The binder covered a face of a Methylosinus plasmid stabilization protein formed by two helices and the N-terminal strand. Hydrophobic side chains ran along this face, with charged ones at its margins.

Target sequence: MARLVVTKLAEADLAGILAGVASEAGVGTAEKYCARFESFFDRLSVYPESYPTRPSLGSHIRVGVVFPYLVIYRHDAAEDMIGVLRILHGRRDITRDLLRA

Starting binder sequence: MESEEERLDKAARERIRNLREELKSSPRISSVLSPAIAEAEKANSPKARLEAVAAVAPQLRLFQRFDRSDFDLER

The predicted pose of the binder on its target:
Amino acid sequence: MARLVVTKLAEADLAGILAGVASEAGVGTAEKYCARFESFFDRLSVYPESYPTRPSLGSHIRVGVVFPYLVIYRHDAAEDMIGVLRILHGRRDITRDLLRA
Amino acid sequence: MESEEERLDKAARERIRNLREELKSSPRISSVLSPAIAEAEKANSPKARLEAVAAVAPQLRLFQRFDRSDFDLER
């Protein structure tokens, strides 16, 4: 199983998503999304390359989905590591600058 | 005799205390979840506070799945 690592930005993204869902749709809905993200990361650790690459965002960048959110990550096969870069709503314009900032 | 509201208030305070104690071992996760705990404490009734803090506990398990080496990515 690949090791999951998260950037400070991605961690803040996820915390902000769950807080926003709780505020807008209730704590029960936030718990459902929390469970969906947990299941997603469990599967991703077993199958790190199961989602398509997005070369326009960078070498080895892949985009997974926990609808309606996109999980932007890279897989380092040599280190057996998944680096989660950002977690963003799928309606946002995703650019290279968002991955760095 | 303790009212229902008093029992719920004690339960909410106990739950928050336990969550904060668990977070002492995880400064990274504490930093991420402290705003959610603070917001839960602001809920207008003991029942609402208990419900809000109970919703934070699954998030702890989610964030615990990430390796601490976020700091290694910056090296």

The binder's third helix made most of the contacts, lying across target Leu14, Leu18, Phe37 and Phe41, while its second helix reached target Glu11. All structures and binding effects here are model predictions, not experimental observations.

The first mutant combined E51H and R65H in the third helix. Binder Glu51 had no stable contact, while Arg65 formed salt bridges with target Glu38 and Asp42. Predicted affinity rose, and this became the baseline. His51 grazed target Ala22 and Val27, and His65 lay against Glu38 and hydrogen-bonded to Asp42. The salt bridges were evidently dispensable, but the whole binder shifted, so neither histidine could be credited alone.

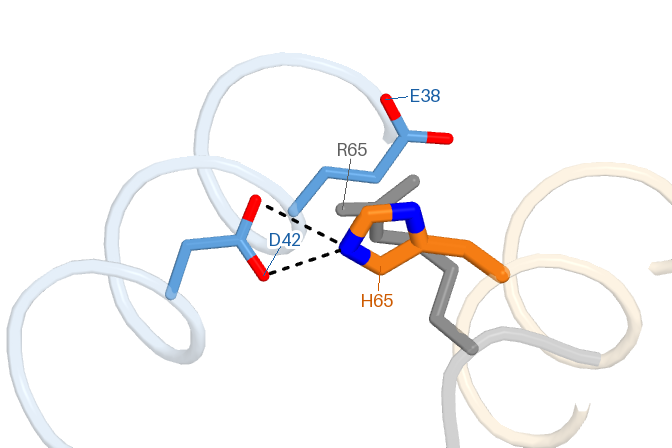
R65H beside target Glu38 and Asp42, with the old binder laid onto the new pose, the old side chain gray, the new one orange and target residues blue. The close-ups each come from a single predicted structure, whose polar contacts are dashed; the discussion ignores those that don't recur across predictions.

Next came E22Q, F66L and S69L. Binder Glu22 was off the interface, Phe66 touched target Val6, Leu14 and Phe41, and Ser69 only brushed Asp42. The set was predicted to boost binding and was kept. Gln22 remained uninvolved, and Leu66 retained Val6 and Phe41. Leu69 packed against target Phe41 and made a backbone-to-backbone hydrogen bond with Leu4, plausibly anchoring the helix end to the target's strand.

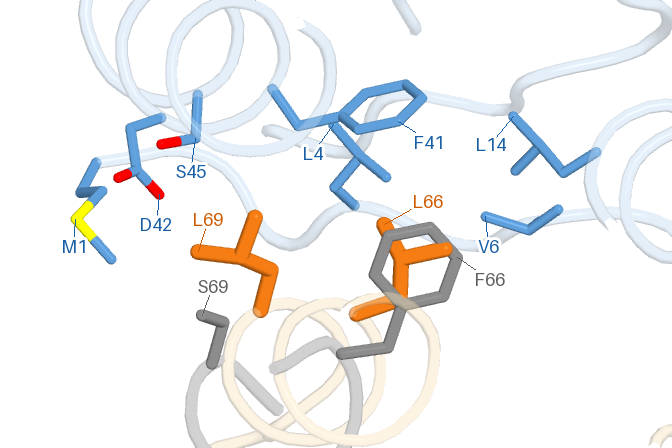
F66L and S69L with target Leu4, Val6, Leu14, Phe41 and Asp42.

A54Q and P58I followed. Binder Ala54 skimmed target Val27, and Pro58 rested on Val27, Ala30 and Glu31. This mutant outperformed the baseline in silico and replaced it. Gln54 settled against Val27, while Ile58 kept the proline's partners and added target Leu18 and Cys34. Isoleucine probably filled the space between the target helices better, and removing a mid-helix proline may have steadied the binder.

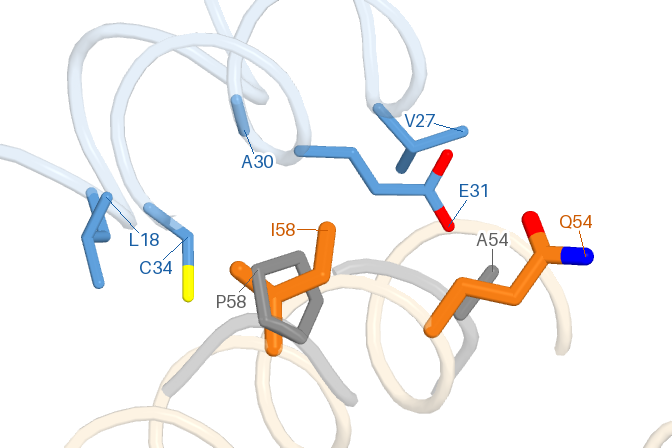
P58I and A54Q with target Leu18, Val27, Ala30, Glu31 and Cys34.

Q59A and L69Q altered binder Gln59, which touched target Leu18 and hydrogen-bonded to the Ala15 backbone, and Leu69, with its contacts to Leu4 and Phe41. Predicted affinity fell, and the baseline stood. Ala59 retained only packing against Ala15, and Gln69 hovered near target Met1, Asp42 and Ser45. Each site had lost a hydrogen bond and hydrophobic contact, so either could have been responsible.

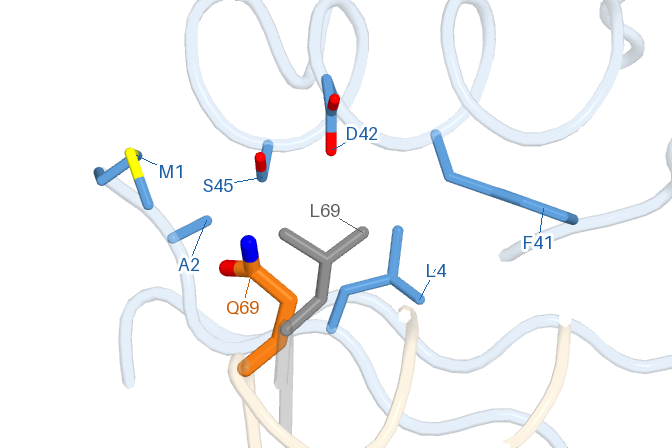
L69Q with target Met1, Leu4, Phe41, Asp42 and Ser45.

I58F, L62T, H65N and D72Y were tested together. Binder Ile58 sat between the target helices, Leu62 touched target Leu14, Leu18, Cys34 and Phe37, His65 bonded to Asp42, and Asp72 paired with Arg3. The predicted loss was large, and the mutant was discarded. No reliable pose emerged. A bulky ring at 58 and a small polar residue at 62 may have suited the hydrophobic center poorly.

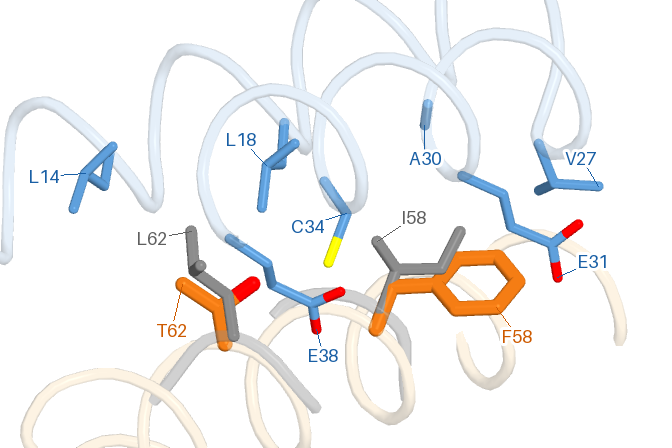
I58F and L62T laid onto the baseline pose, with target Leu14, Leu18, Val27, Cys34 and Glu38.

Another mutant carried I58N, Q59L, L69Y and D72Q. Binder Ile58 and Gln59 both touched target Leu18, Leu69 held Leu4 and Phe41, and Asp72 paired with Arg3. Predicted affinity fell steeply, so none was retained. The model could not place this binder with confidence. Burying a polar asparagine at 58 was one plausible cost among several.

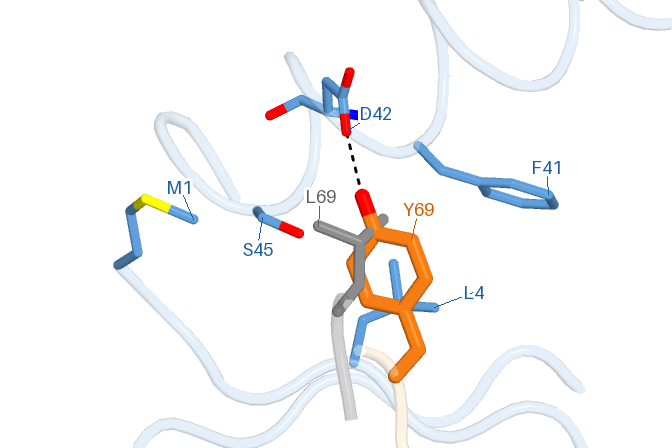
L69Y with target Met1, Leu4, Phe41, Asp42 and Ser45.

M1S, N44P, A55V and D70S came next. Binder Met1 and Asn44 lay in loops without target contacts, Ala55 grazed target Ala22 and Val27, and Asp70 formed a salt bridge with Arg3. The result was a predicted gain, and all four entered the baseline. Val55 packed against target Ala19, Ser70 only brushed Arg3 and Leu4, and the loop residues stayed clear. The added hydrophobic contact may have helped, or proline may have stiffened its loop.

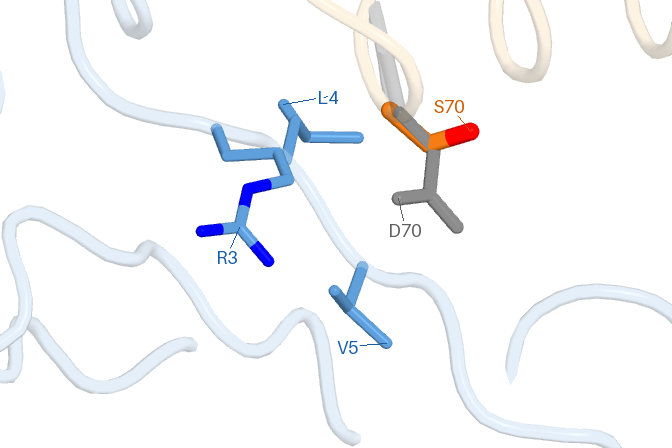
D70S with target Arg3, Leu4 and Val5.

P46G and F63L changed binder Pro46, which had no target partner, and Phe63, which leaned on target Glu11. Predicted affinity was essentially unchanged, and the baseline stayed. Gly46 made no contact, and Leu63 still touched Glu11, suggesting that this edge position did not need a ring.

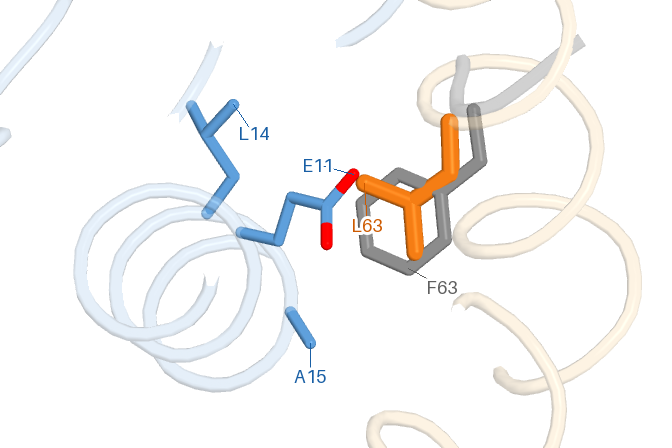
F63L with target Glu11, Leu14 and Ala15.

R28L, H51F, F63Y and H65S were then combined. Binder Arg28 formed a salt bridge with target Glu11, His51 touched Ala22, Phe63 touched Glu11, and His65 hydrogen-bonded to Asp42. The set was predicted to diminish binding sharply and was dropped. Phe51 spread over target Ala22, Ser23 and Val27, and Tyr63 bonded to Glu11. However, Leu28 disengaged, Ser65 lost Asp42, and binder Gln59 and Leu62 left target Leu18. New peripheral contacts apparently could not offset these losses.

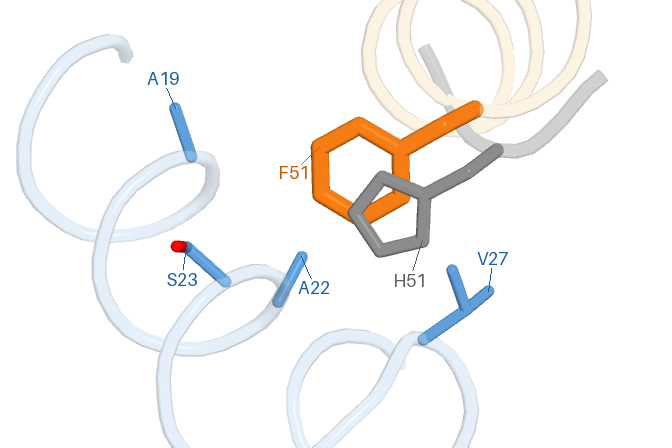
H51F with target Ala19, Ala22, Ser23 and Val27.

The next mutations were R61E, L69F and F71L. Binder Arg61 touched target Cys34 and paired with Glu38, Leu69 held Leu4 and Phe41, and Phe71 had no lasting contact. The mutant matched the baseline in silico without replacing it. Glu61 put a like charge beside Glu38, and Leu71 grazed target Arg3. Phe69 lacked the backbone bond but covered target Leu4, Phe41, Asp42 and Ser45, which may have offset the repulsion.

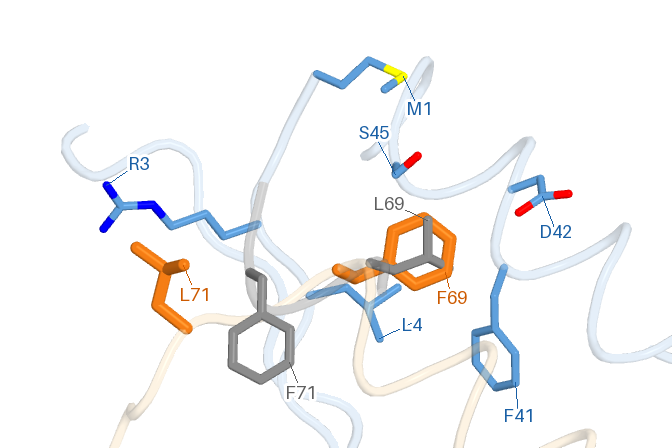
L69F and F71L with target Arg3, Leu4, Phe41, Asp42 and Ser45.

R28S, Q54Y and L69T replaced binder Arg28, paired with target Glu11, Gln54, resting on Val27, and Leu69, against Leu4 and Phe41. This mutant underperformed in silico and was set aside. Ser28 lost Glu11, while Tyr54 kept Val27. Thr69 touched Leu4 but lost the backbone bond and Phe41. As with glutamine, leaving Phe41 uncovered was a likely cost, though not an isolated one.

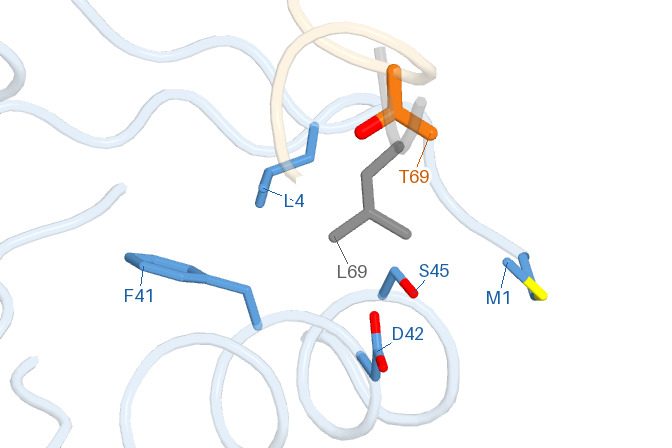
L69T with target Met1, Leu4, Phe41, Asp42 and Ser45.

V32F was paired with R75N. Binder Val32, in the second helix, just reached target Glu11, and the terminal Arg75 had no partner. Predicted affinity held level, so neither was kept. Phe32 lay across target Glu11, Ala12 and Ala15, perhaps too shallow a patch to reward a ring, and Asn75 stayed free.

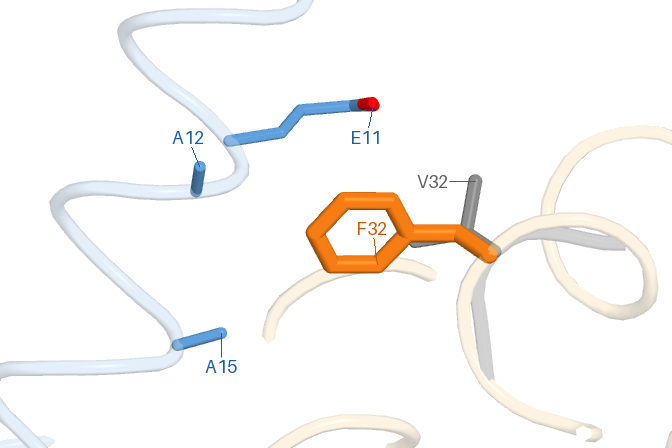
V32F with target Glu11, Ala12 and Ala15, in the mutant carrying R75N.

V32F was also tried with E74N, changing the light contact with target Glu11 and a binder tail residue that had none. There was no appreciable predicted gain or loss, and the baseline remained. Phe32 touched target Ala12 and Ala15 and Asn74 grazed Met1, all seemingly peripheral contacts.

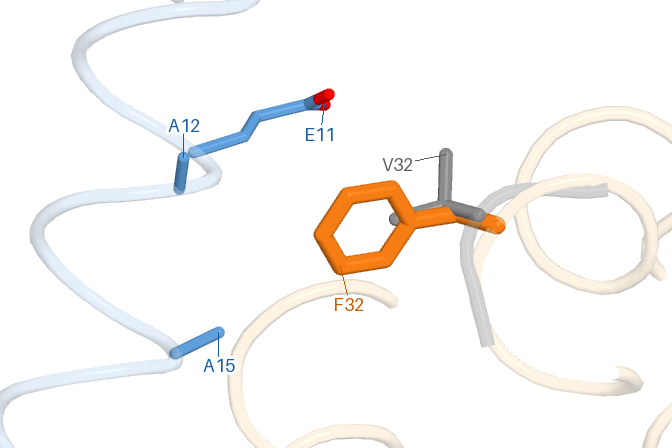
V32F with target Glu11, Ala12 and Ala15, in the mutant carrying E74N.

I29L then accompanied V32F. Binder Ile29 had no steady partner, and Val32 skimmed target Glu11. The pair left predicted binding about the same and was not adopted. Leu29 stayed off the target, and Phe32 touched only Glu11. The ring's changing contacts suggested that it had no defined pocket.

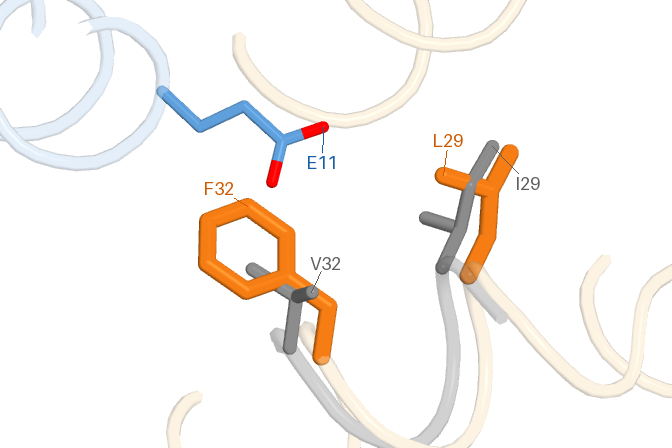
V32F and I29L with target Glu11.

Combining V32F with F63L changed two binder residues bordering target Glu11. Predicted affinity again held steady, as did the baseline. Both replacements touched Glu11, with Phe32 also reaching target Ala12 and Ala15, while binder Asp67 came near Glu11's like charge. Rearranging hydrophobic bulk here seemed to matter little.

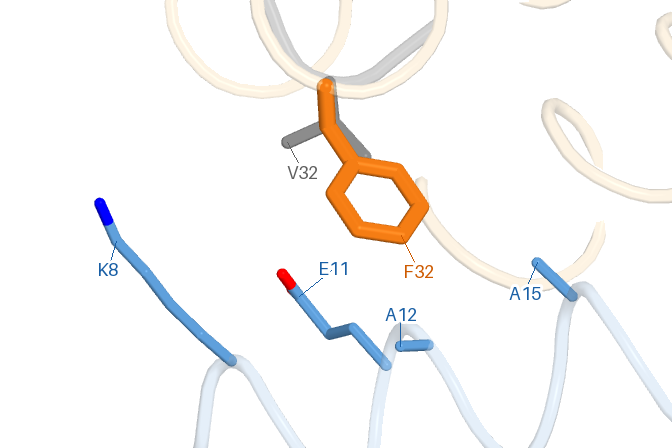
V32F with target Lys8, Glu11, Ala12 and Ala15.

R28K and L66Y altered binder Arg28, salt-bridged to target Glu11, and Leu66, packed against Val6 and Phe41. The mutant performed comparably in silico and was not carried forward. Lys28 lost the bridge despite its charge, while Tyr66 kept the leucine's partners, added target Leu14 and hydrogen-bonded to Glu11. These effects may have cancelled, or both may have been small.

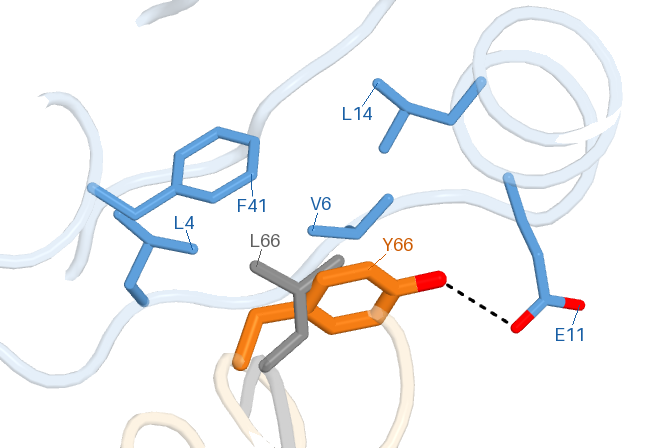
L66Y with target Leu4, Val6, Glu11, Leu14 and Phe41.

R61F, L62P, F63S and F71Q followed. Binder Arg61 paired with target Glu38, Leu62 occupied the hydrophobic center, Phe63 touched Glu11, and Phe71 was free. Predicted affinity fell drastically, and the mutant was rejected. It had no dependable pose. Proline at 62 was the leading suspect, since it would remove the leucine's packing and could distort the helix.

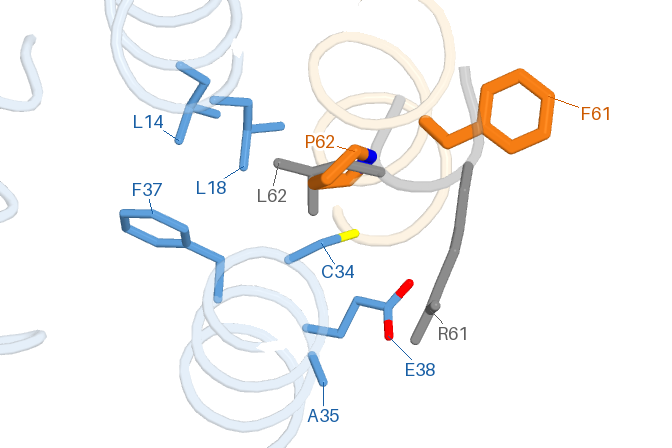
L62P and R61F laid onto the baseline pose, with target Leu14, Leu18, Cys34, Phe37 and Glu38.

F63R was combined with L66Y, where binder Phe63 had touched target Glu11 and Leu66 had touched Val6 and Phe41. Predicted binding was about unchanged, and the baseline stood. Arg63 formed a salt bridge with Glu11, and Tyr66 again bonded to it and reached target Leu14. Extra polar bonds at this edge may have done little more than replace bonds to water.

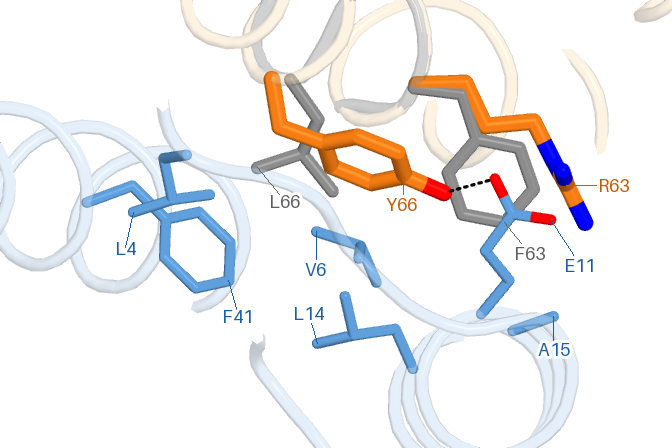
L66Y and F63R with target Val6, Glu11, Leu14, Ala15 and Phe41.

The best design was therefore the seventh mutant, which carried M1S, E22Q, N44P, E51H, A54Q, A55V, P58I, R65H, F66L, S69L and D70S. Its predicted affinity was far above the start's, and its interface was modelled with confidence.

Final binder sequence: SESEEERLDKAARERIRNLREQLKSSPRISSVLSPAIAEAEKAPSPKARLHAVQVVAIQLRLFQHLDRLSFDLER

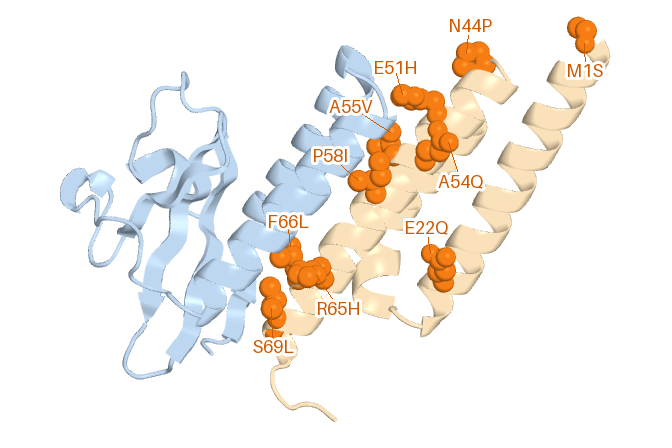
The final complex, with the target pale blue, the binder pale orange and side chains that differ from the start as orange spheres.

The predictions favored a hydrophobic stripe along the binder's third helix, although mutations always came in groups and single assignments remain inferences. Binder Ile58 and Leu62 filled the center around target Leu18 and Cys34, and Val55 extended the stripe to Ala19. Position 66 accepted leucine or tyrosine against target Val6 and Phe41, and position 69 accepted leucine or phenylalanine covering Phe41. Alongside, the preferred designs kept binder Gln59 bonded to the target's Ala15 backbone and His65 to Asp42.

The changes to avoid were those accompanying predicted losses: phenylalanine or asparagine at binder position 58, threonine or proline at 62, glutamine, threonine or tyrosine at 69, and small polar residues at 65. Uncharged replacements for binder Arg28 and Asp72 also appeared only in losing mutants. Added bulk at binder position 32 and extra bonds to target Glu11 brought no predicted gain, so the models favored a snug, aliphatic center over more contacts at that edge.